The target was a multiubiquitin domain-containing protein from Pseudomonadota, and the sequence used may be just one domain of it. Its site combined a helix and adjoining loop with a stretch of strands and loops, a surface rich in aspartates and histidines.

Target sequence: MMSEHAKHQTRIHIDQKAYESPNPTTGADFYDLAHLHGNHVLYREVSGDHEDELVRIDAAEIHLKEDEHFYTGKPPEWYHVVTINTDDFVVDHESMTFAEIVNLAFPQPPTGLDPKFTISFEHAESKPHHGDLPENGAITIKKNGTIIDVAHSNRS

Starting binder, a 64-residue minibinder: MDYFEELSDKLDKLIKQLENFMKQVEGEGELSESEKEYLIYILAKIIWVLIFIYREEQRRRRAQ

In silico complex, binder last:
């Protein structure tokens, strides 16, 4: 166990520069290692006839092999990044409902008989660009930069 | 996990990331365009975590 932490690093290359990364890692940690945010994305180089793999900033788990190569590029047109409770999430659509936002923020439902969620947002593409989102509402997010705060309480 | 503790842990991680970034770029002349964008991103994230901490503190005070 003591030496295993030091040997859990895997050497990989981003834009031809070597890095040591935890393995497995997360999308968020991998992007931080590369000092990147949602305006640029990482692609894993794949050999043969296969297309290179987009590395999502919200990937829960990324498994690395020694000396794999990655490069930065432009995100595909469908790629949207929304920040919910300070975590970045990738979605393939612009319109996000109240329920969808809650499920991203709290994928494990909070305990209690009748949890109540409140949602506020900033920098939405839709108007108003900031405010509170009602339970039956939706907002249109930007490609990147829409910020959402989800809070909850239990009503018993 | 307590939400306030979760926010505090995120803040600690972000501060360490900012410190590591600043140490890594310390001897460079000007930051690259992507390094500038990353710095702005990290600073904005720290600010928003602080805002959420403040909002959570206010919610708890009102709930009493």
């Amino acid at each position: 166990m003591m030496s295993e932490h030091a040997k859990h690093q895997t050497r990989i290359h981003i834009d031809q520069k070597a890095y040591e990364s935890p393995n497995p890692t997360t999308g968020a940690d991998f992007y931080d290692l590369a000092h990147l945010h949602g305006n640029h994305v990482l692609y894993r180089e794949v050999s043969g006839d296969h297309e290179d793999e987009l590395v999502r900033i919200d990937a829960a788990e990324i498994h690395l092999k020694e000396d794999e190569h990655f490069y930065t590029g432009k995100p595909p047109e469908w790629y949207h990044v929304v920040t919910i409770n300070t975590d970045d999430f990738v979605v393939d659509h612009e319109s996000m409902t109240f329920a969808e936002i809650v499920n991203l923020a709290f994928p494990q439902p909070p305990t209690g008989l009748d949890p109540k969620f409140t949602i506020s947002f900033e920098h939405a593409e839709s108007k108003p660009h900031h405010g509170d989102l009602p339970e039956n509402g939706a907002i249109t997010i930007k490609k990147n930069g829409t910020i959402i705060d989800v809070a909850h309480s239990n009503r018993s | 996990m307590d939400y306030f503790e979760e926010l505090s842990d995120k803040l600690d991680k972000l501060i360490k990331q900012l410190e590591n970034f600043m140490k890594q770029v310390e001897g460079e002349g000007e930051l690259s365009e992507s390094e500038k964008e990353y710095l702005i991103y990290i600073l904005a994230k720290i600010i928003w975590v602080l805002i959420f901490i403040y909002r959570e503190e206010q919610r708890r005070r009102r709930a009493q």

The binder began with two helices against the site. One end of the pair met the target's Asp32, His35 and His37, the middle crossed Asn85 to Asp88, and the second helix continued toward Glu122, Ile147 and Asp149. Each round altered the incumbent, the best design so far, and was judged against it. All structures and binding effects described here were computed, and none was measured.

The first round put arginine in place of Lys45, on the binder's second helix, and the replacement was computed to be unfavorable. The lysine had hydrogen-bonded to the backbone of the target's Thr86 and formed a salt bridge with Asp88, whereas the variant could not be placed reliably. Arginine kept the charge, so its broader guanidinium group may have been the difficulty.

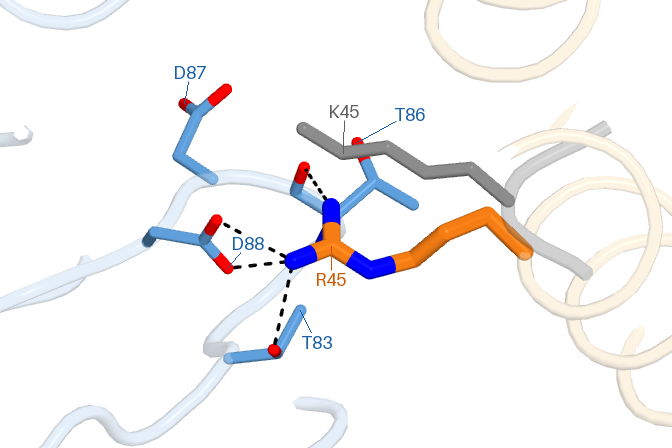
Arginine in place of the binder's Lys45 near Thr86, Asp87 and Asp88, with the old side chain gray, the new one orange and the target's residues blue. Each close-up shows one of several predicted models, with close polar atoms joined by dashes; a bond that most other predictions lack is treated as absent in the text.

Threonine in place of Leu14, in the first helix, came out ahead in the prediction and gave a new incumbent. Neither side chain made a lasting contact with the target. Elsewhere, the binder's Lys45 lost its bonds to Thr86 and Asp88, and Tyr38 stopped packing against Asp32. The contacts did not explain the gain, though a smaller residue might have let the helices settle differently.

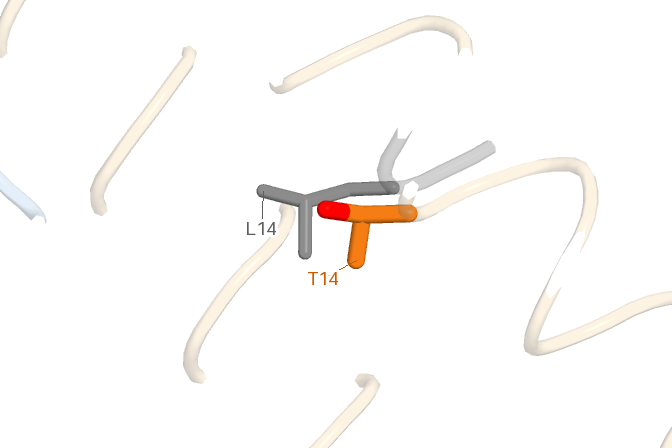
Threonine in place of Leu14, with no target residue near enough to draw.

Next came tyrosines in place of both Lys10 and Phe21 in the first helix, and this variant ranked far lower. Lys10 had hydrogen-bonded to the target's Thr86 and paired with Asp87, while Phe21 had rested against His35. No dependable pose emerged. Losing a positive charge beside an aspartate, or adding a hydroxyl to a packing ring, could each have hurt, but the round did not separate them.

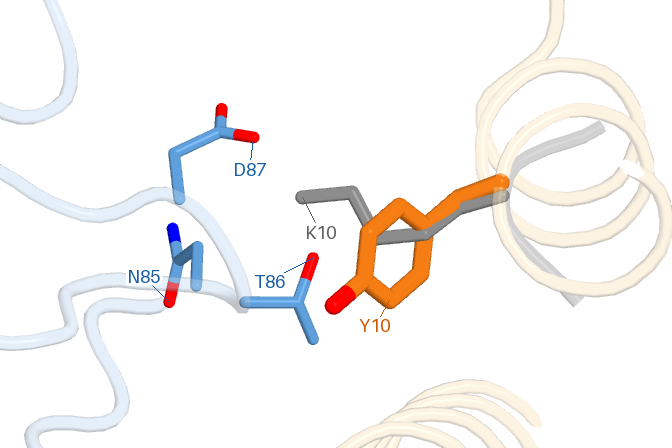
Tyrosine in place of Lys10, laid onto the earlier design's pose near the target's Asn85, Thr86 and Asp87.

Glutamine in place of Phe52 came out behind in the prediction. From the second helix, the phenylalanine had lain across the target's Asn85, Thr86, Ile147 and Asp149. With glutamine the binding mode became uncertain, perhaps because a flexible amide could not cover that patch as a flat ring did.

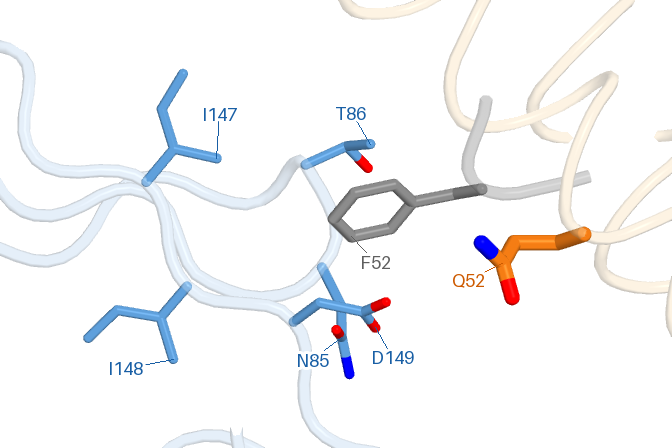
Glutamine in place of Phe52, beside the target's Asn85, Thr86, Ile147 and Asp149.

Histidine in place of Phe21, on its own, was computed to be strongly unfavorable. The phenyl ring had packed against the target's His35, and the variant had no well-defined pose. Histidine was still aromatic but smaller and more polar, which suggested that this contact depended on a nonpolar face.

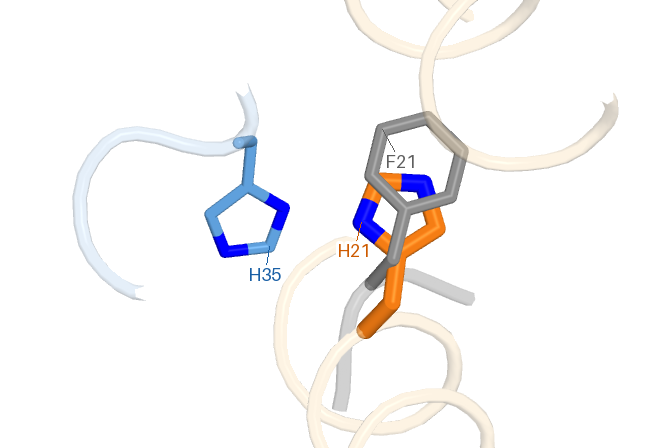
Histidine in place of Phe21, next to the target's His35.

With tryptophan in place of Phe52, the design ranked lower. The packing across the target's Asn85, Thr86, Ile147 and Asp149 gave way to an uncertain placement. Aromatic character alone seemed insufficient, and the indole may have been too large for the space.

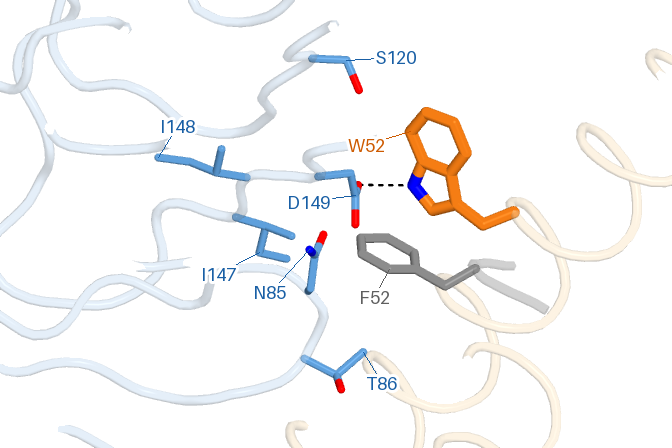
Tryptophan in place of Phe52, among the target's Asn85, Thr86, Ser120, Ile147 and Asp149.

Aspartate in place of Glu37, together with proline in place of Phe52, fell far behind in the prediction. Glu37, in the second helix, had only grazed the target's His37 and His40, whereas Phe52 had packed broadly. The variant found no convincing pose. Proline both removed the aromatic ring and risked kinking the helix, making it the likelier cause, although neither replacement was tested alone.

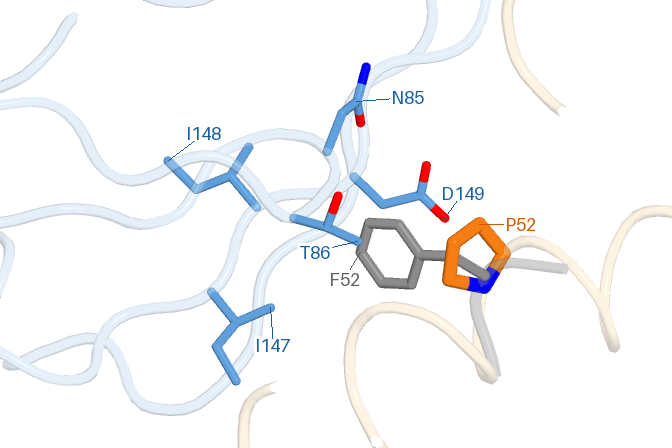
Proline in place of Phe52, laid onto the earlier design's pose near the target's Asn85, Thr86, Ile147 and Asp149.

Glutamine in place of Leu7, in the first helix, was computed to be about neutral, and the incumbent stayed. The leucine had just brushed the target's Thr86, while the glutamine hydrogen-bonded to Asp149. The binder's Tyr3 moved from Asn85 to Asp149 and Ala151, and Lys10 traded its hydrogen bonds with Thr86 for one to the Asn85 backbone. The gains and losses apparently canceled.

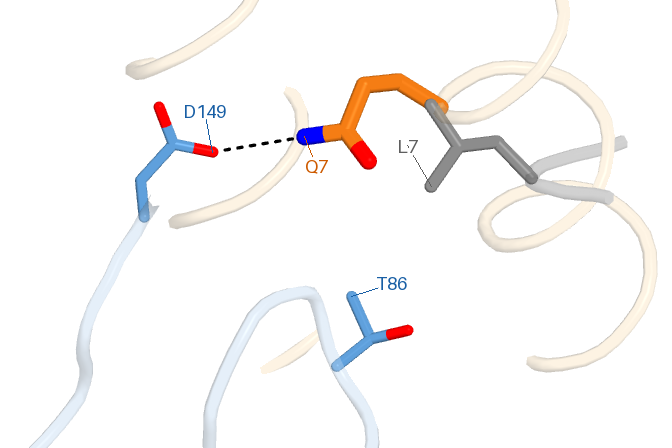
Glutamine in place of Leu7, with the target's Thr86 and Asp149.

Asparagine in place of Tyr38 ranked far lower. From the second helix, the tyrosine had hydrogen-bonded to the target's Asp32 and packed against His35 and Leu36. The variant's position on the target was unresolved. Asparagine could donate a hydrogen bond in principle, but probably lacked both the reach and the surface to do these jobs.

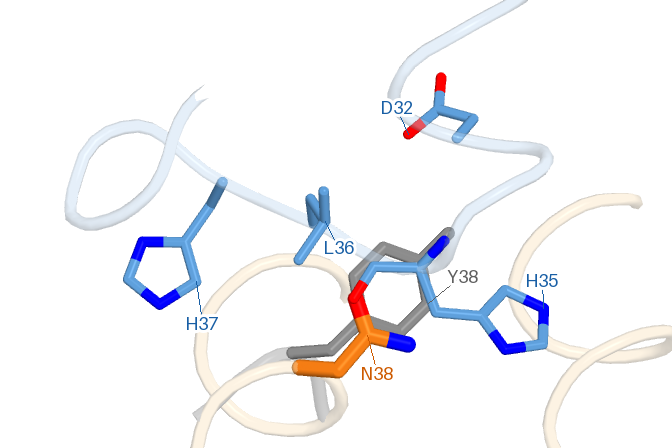
Asparagine in place of Tyr38, laid onto the earlier design's pose by the target's Asp32, His35, Leu36 and His37.

Phenylalanine in place of Tyr38, combined with serine in place of Phe52, was also computed to be strongly unfavorable, and it yielded no trustworthy pose. The first replacement removed the hydroxyl that had bonded to the target's Asp32, and the second removed the ring over Thr86 and Ile147. Since Phe52 was already sensitive to change, this round could not establish what the hydroxyl alone was worth.

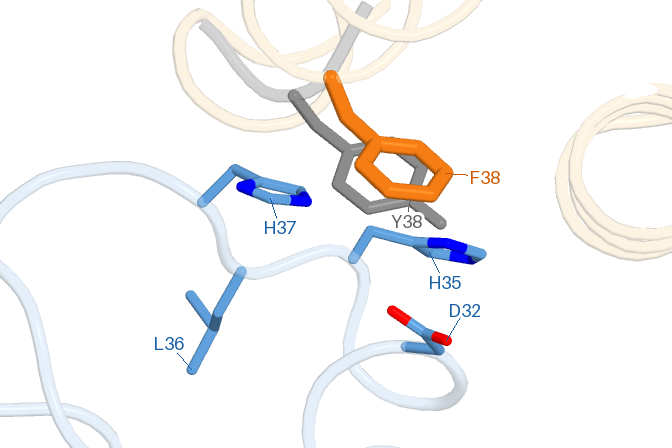
Phenylalanine in place of Tyr38, near the target's Asp32, His35, Leu36 and His37.

Leucine in place of Phe52 came out behind in the prediction, again with no clear placement to succeed the ring's contacts from Asn85 to Asp149 on the target. Leucine was hydrophobic and well suited to a helix. Taken with glutamine and tryptophan, it suggested that the patch selected for the size and flat shape of a phenyl ring.

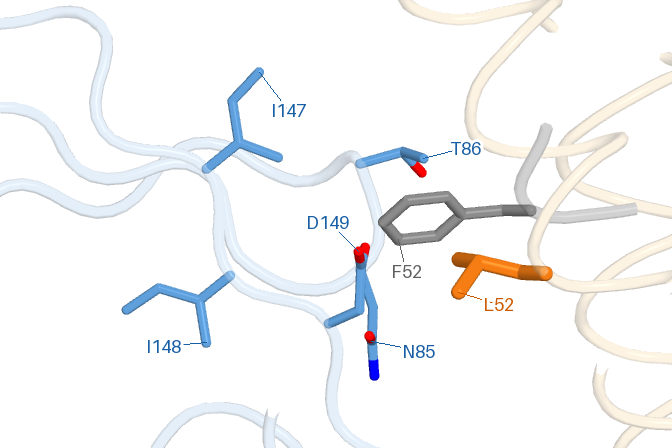
Leucine in place of Phe52, facing the target's Asn85, Thr86, Ile147 and Asp149.

Glutamine in place of Glu37 and lysine in place of Arg55, both in the second helix, together ranked lower. Position 37 stayed peripheral, skimming the target's His37 and now Asn39. Arg55 had formed salt bridges with both Glu122 and Asp149, but lysine kept only the latter. The binder's Arg59 also lost Asp149, and Tyr3 left Asn85. A guanidinium may have spanned the acids better than an amine could, though the glutamine's share remained unknown.

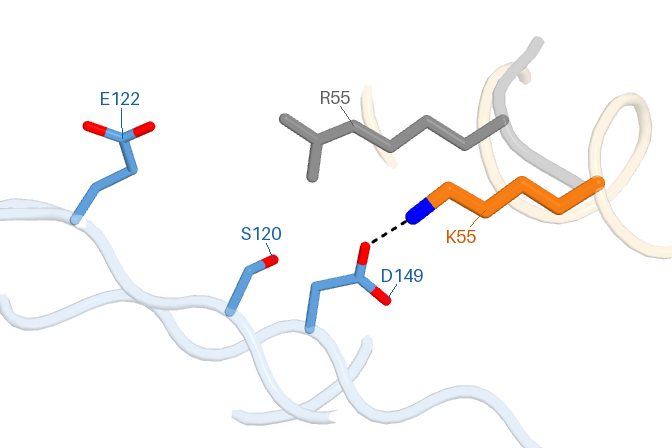
Lysine in place of Arg55, with the target's Ser120, Glu122 and Asp149.

Glutamine in place of Ser34, early in the second helix, came out far ahead in the prediction and became the incumbent, retaining Thr14. The serine had scarcely reached the target's His35 and Leu36. The longer glutamine hydrogen-bonded to the backbone of Ala34 and packed against Leu36, plausibly securing that end of the interface. At the other end, the binder's Tyr3 left Asn85 to bond with Asp149 and the Val150 backbone, while Lys10 lost its hydrogen bonds to Thr86. Some of the benefit may have come from this wider adjustment.

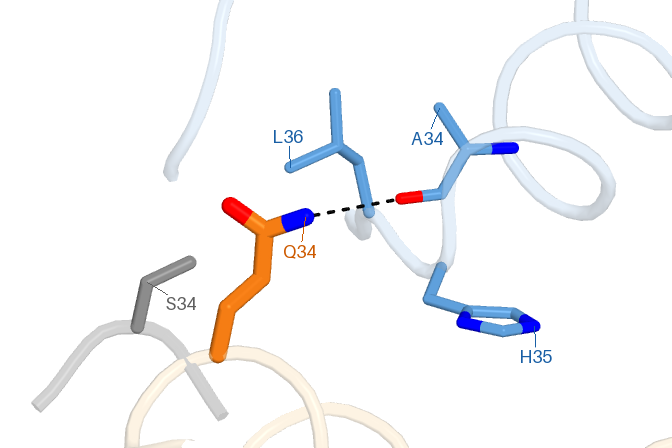
Glutamine in place of Ser34, beside the target's Ala34, His35 and Leu36.

Asparagine in place of Lys10 was computed to be unfavorable. The lysine had by then bonded to the backbone of the target's Asn85 while pairing with Asp87, and the shorter, neutral asparagine merely packed against Asn85 and Thr86. The binder's Lys13 picked up Asp87, but Tyr3 lost its bond to Val150 and Arg59 its bridge to Asp149. As with the earlier tyrosine, the result was consistent with a need for a long, positive side chain here.

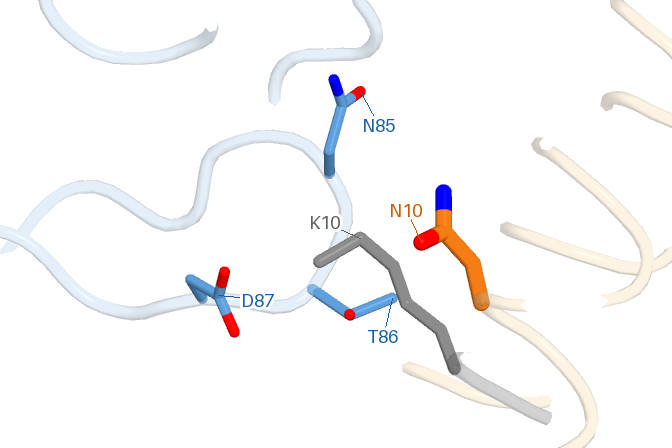
Asparagine in place of Lys10, near the target's Asn85, Thr86 and Asp87.

Serine in place of Glu35, in the binder's second helix, ranked far lower. The glutamate had made only glancing contact with the target's His35, and the serine actually hydrogen-bonded to it. The contacts therefore did not account for the drop. Serine's weaker tendency to form a helix, or the lost charge, might have mattered.

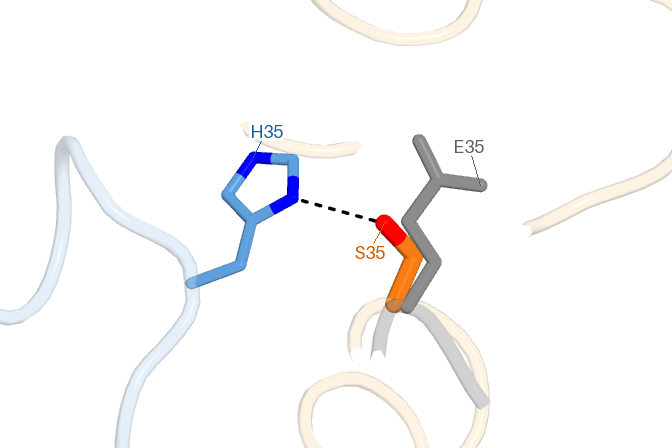
Serine in place of the binder's Glu35, by the target's His35.

With asparagine in place of Trp48, the design fell well behind in the prediction, a large loss. The indole, on the second helix, had covered the target's Glu122 and Ile147, while asparagine reached only Ile147. The binder's Lys10 gained contacts with Asn85, Thr86 and Asp149, but Tyr3 lost its hold on Val150 and His152. The broad ring had probably supplied buried surface and helped set the binder's angle.

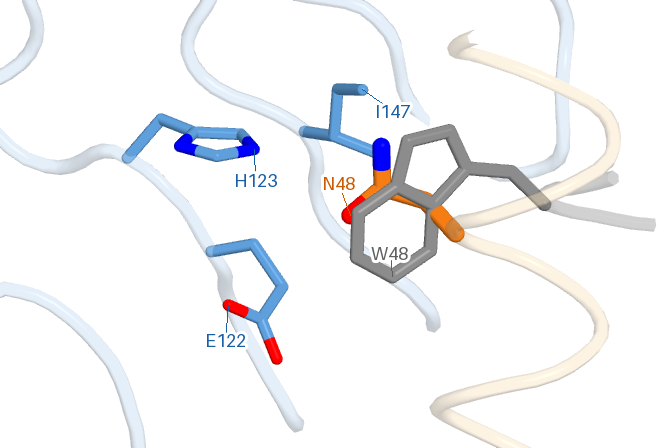
Asparagine in place of Trp48, with the target's Glu122, His123 and Ile147.

Tyrosine in place of Glu6 and lysine in place of Gln17, both in the first helix, were together computed to be favorable and were kept. Glu6 had hydrogen-bonded to the target's His152, whereas Tyr6 bonded to Asn85 and packed against Asn85 and Phe106. Gln17 had hydrogen-bonded to Asp32, and Lys17 packed against it and formed a salt bridge. The binder's Lys45 regained Thr86 and Asp88, while Lys10 let go of Asn85. Added aromatic packing and better charge pairing were both plausible contributors, and neither was isolated.

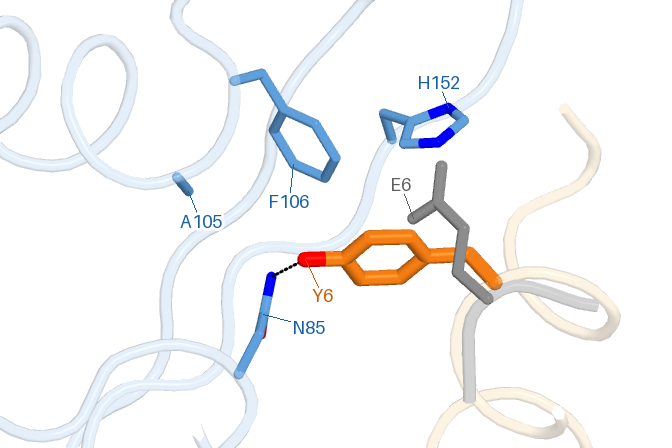
Tyrosine in place of Glu6, among the target's Asn85, Ala105, Phe106 and His152.

That variant was the best overall, carrying Tyr6, Thr14, Lys17 and Gln34. It ranked far higher than the start, with a confidently predicted interface.

Final sequence: MDYFEYLSDKLDKTIKKLENFMKQVEGEGELSEQEKEYLIYILAKIIWVLIFIYREEQRRRRAQ

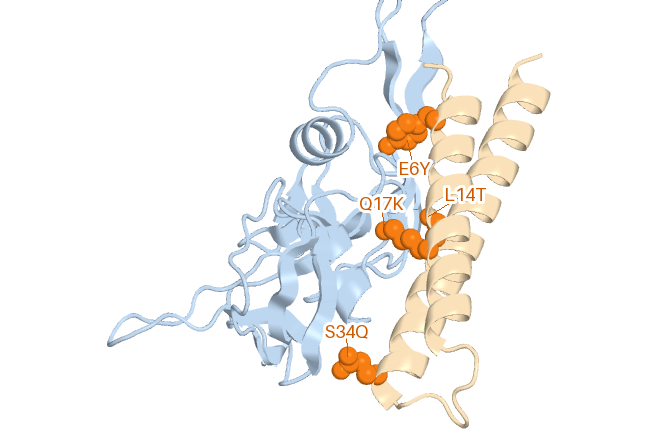
The whole final complex, with the target pale blue, the binder pale orange and the side chains that differ from the start as orange spheres.

What the predictions favored against this target was aromatic packing interspersed with long, positive side chains. The binder's Phe21 and Tyr38 served the region around the target's His35, and Trp48 and Phe52 served the strands bearing Glu122, Ile147 and Asp149. Lys10 faced Asp87 and Lys45 faced Asp88, while Lys17 met Asp32 and Arg55 met Glu122, the latter positions having been tested only in paired replacements. At the edges, the predictions favored a glutamine at 34 long enough to reach the Ala34 backbone, and the best design had tyrosines at 3 and 6 against Asp149 to His152 and against Asn85 and Phe106.

The computed results argued against smaller polar residues at the aromatic positions, against neutralizing Lys10, and against assuming that similar residues were interchangeable, as with arginine at 45 or leucine and tryptophan at 52. They also favored Thr14 and keeping Glu35, although neither had much contact with the target, and an added hydrogen bond alone was no assurance of better predicted binding.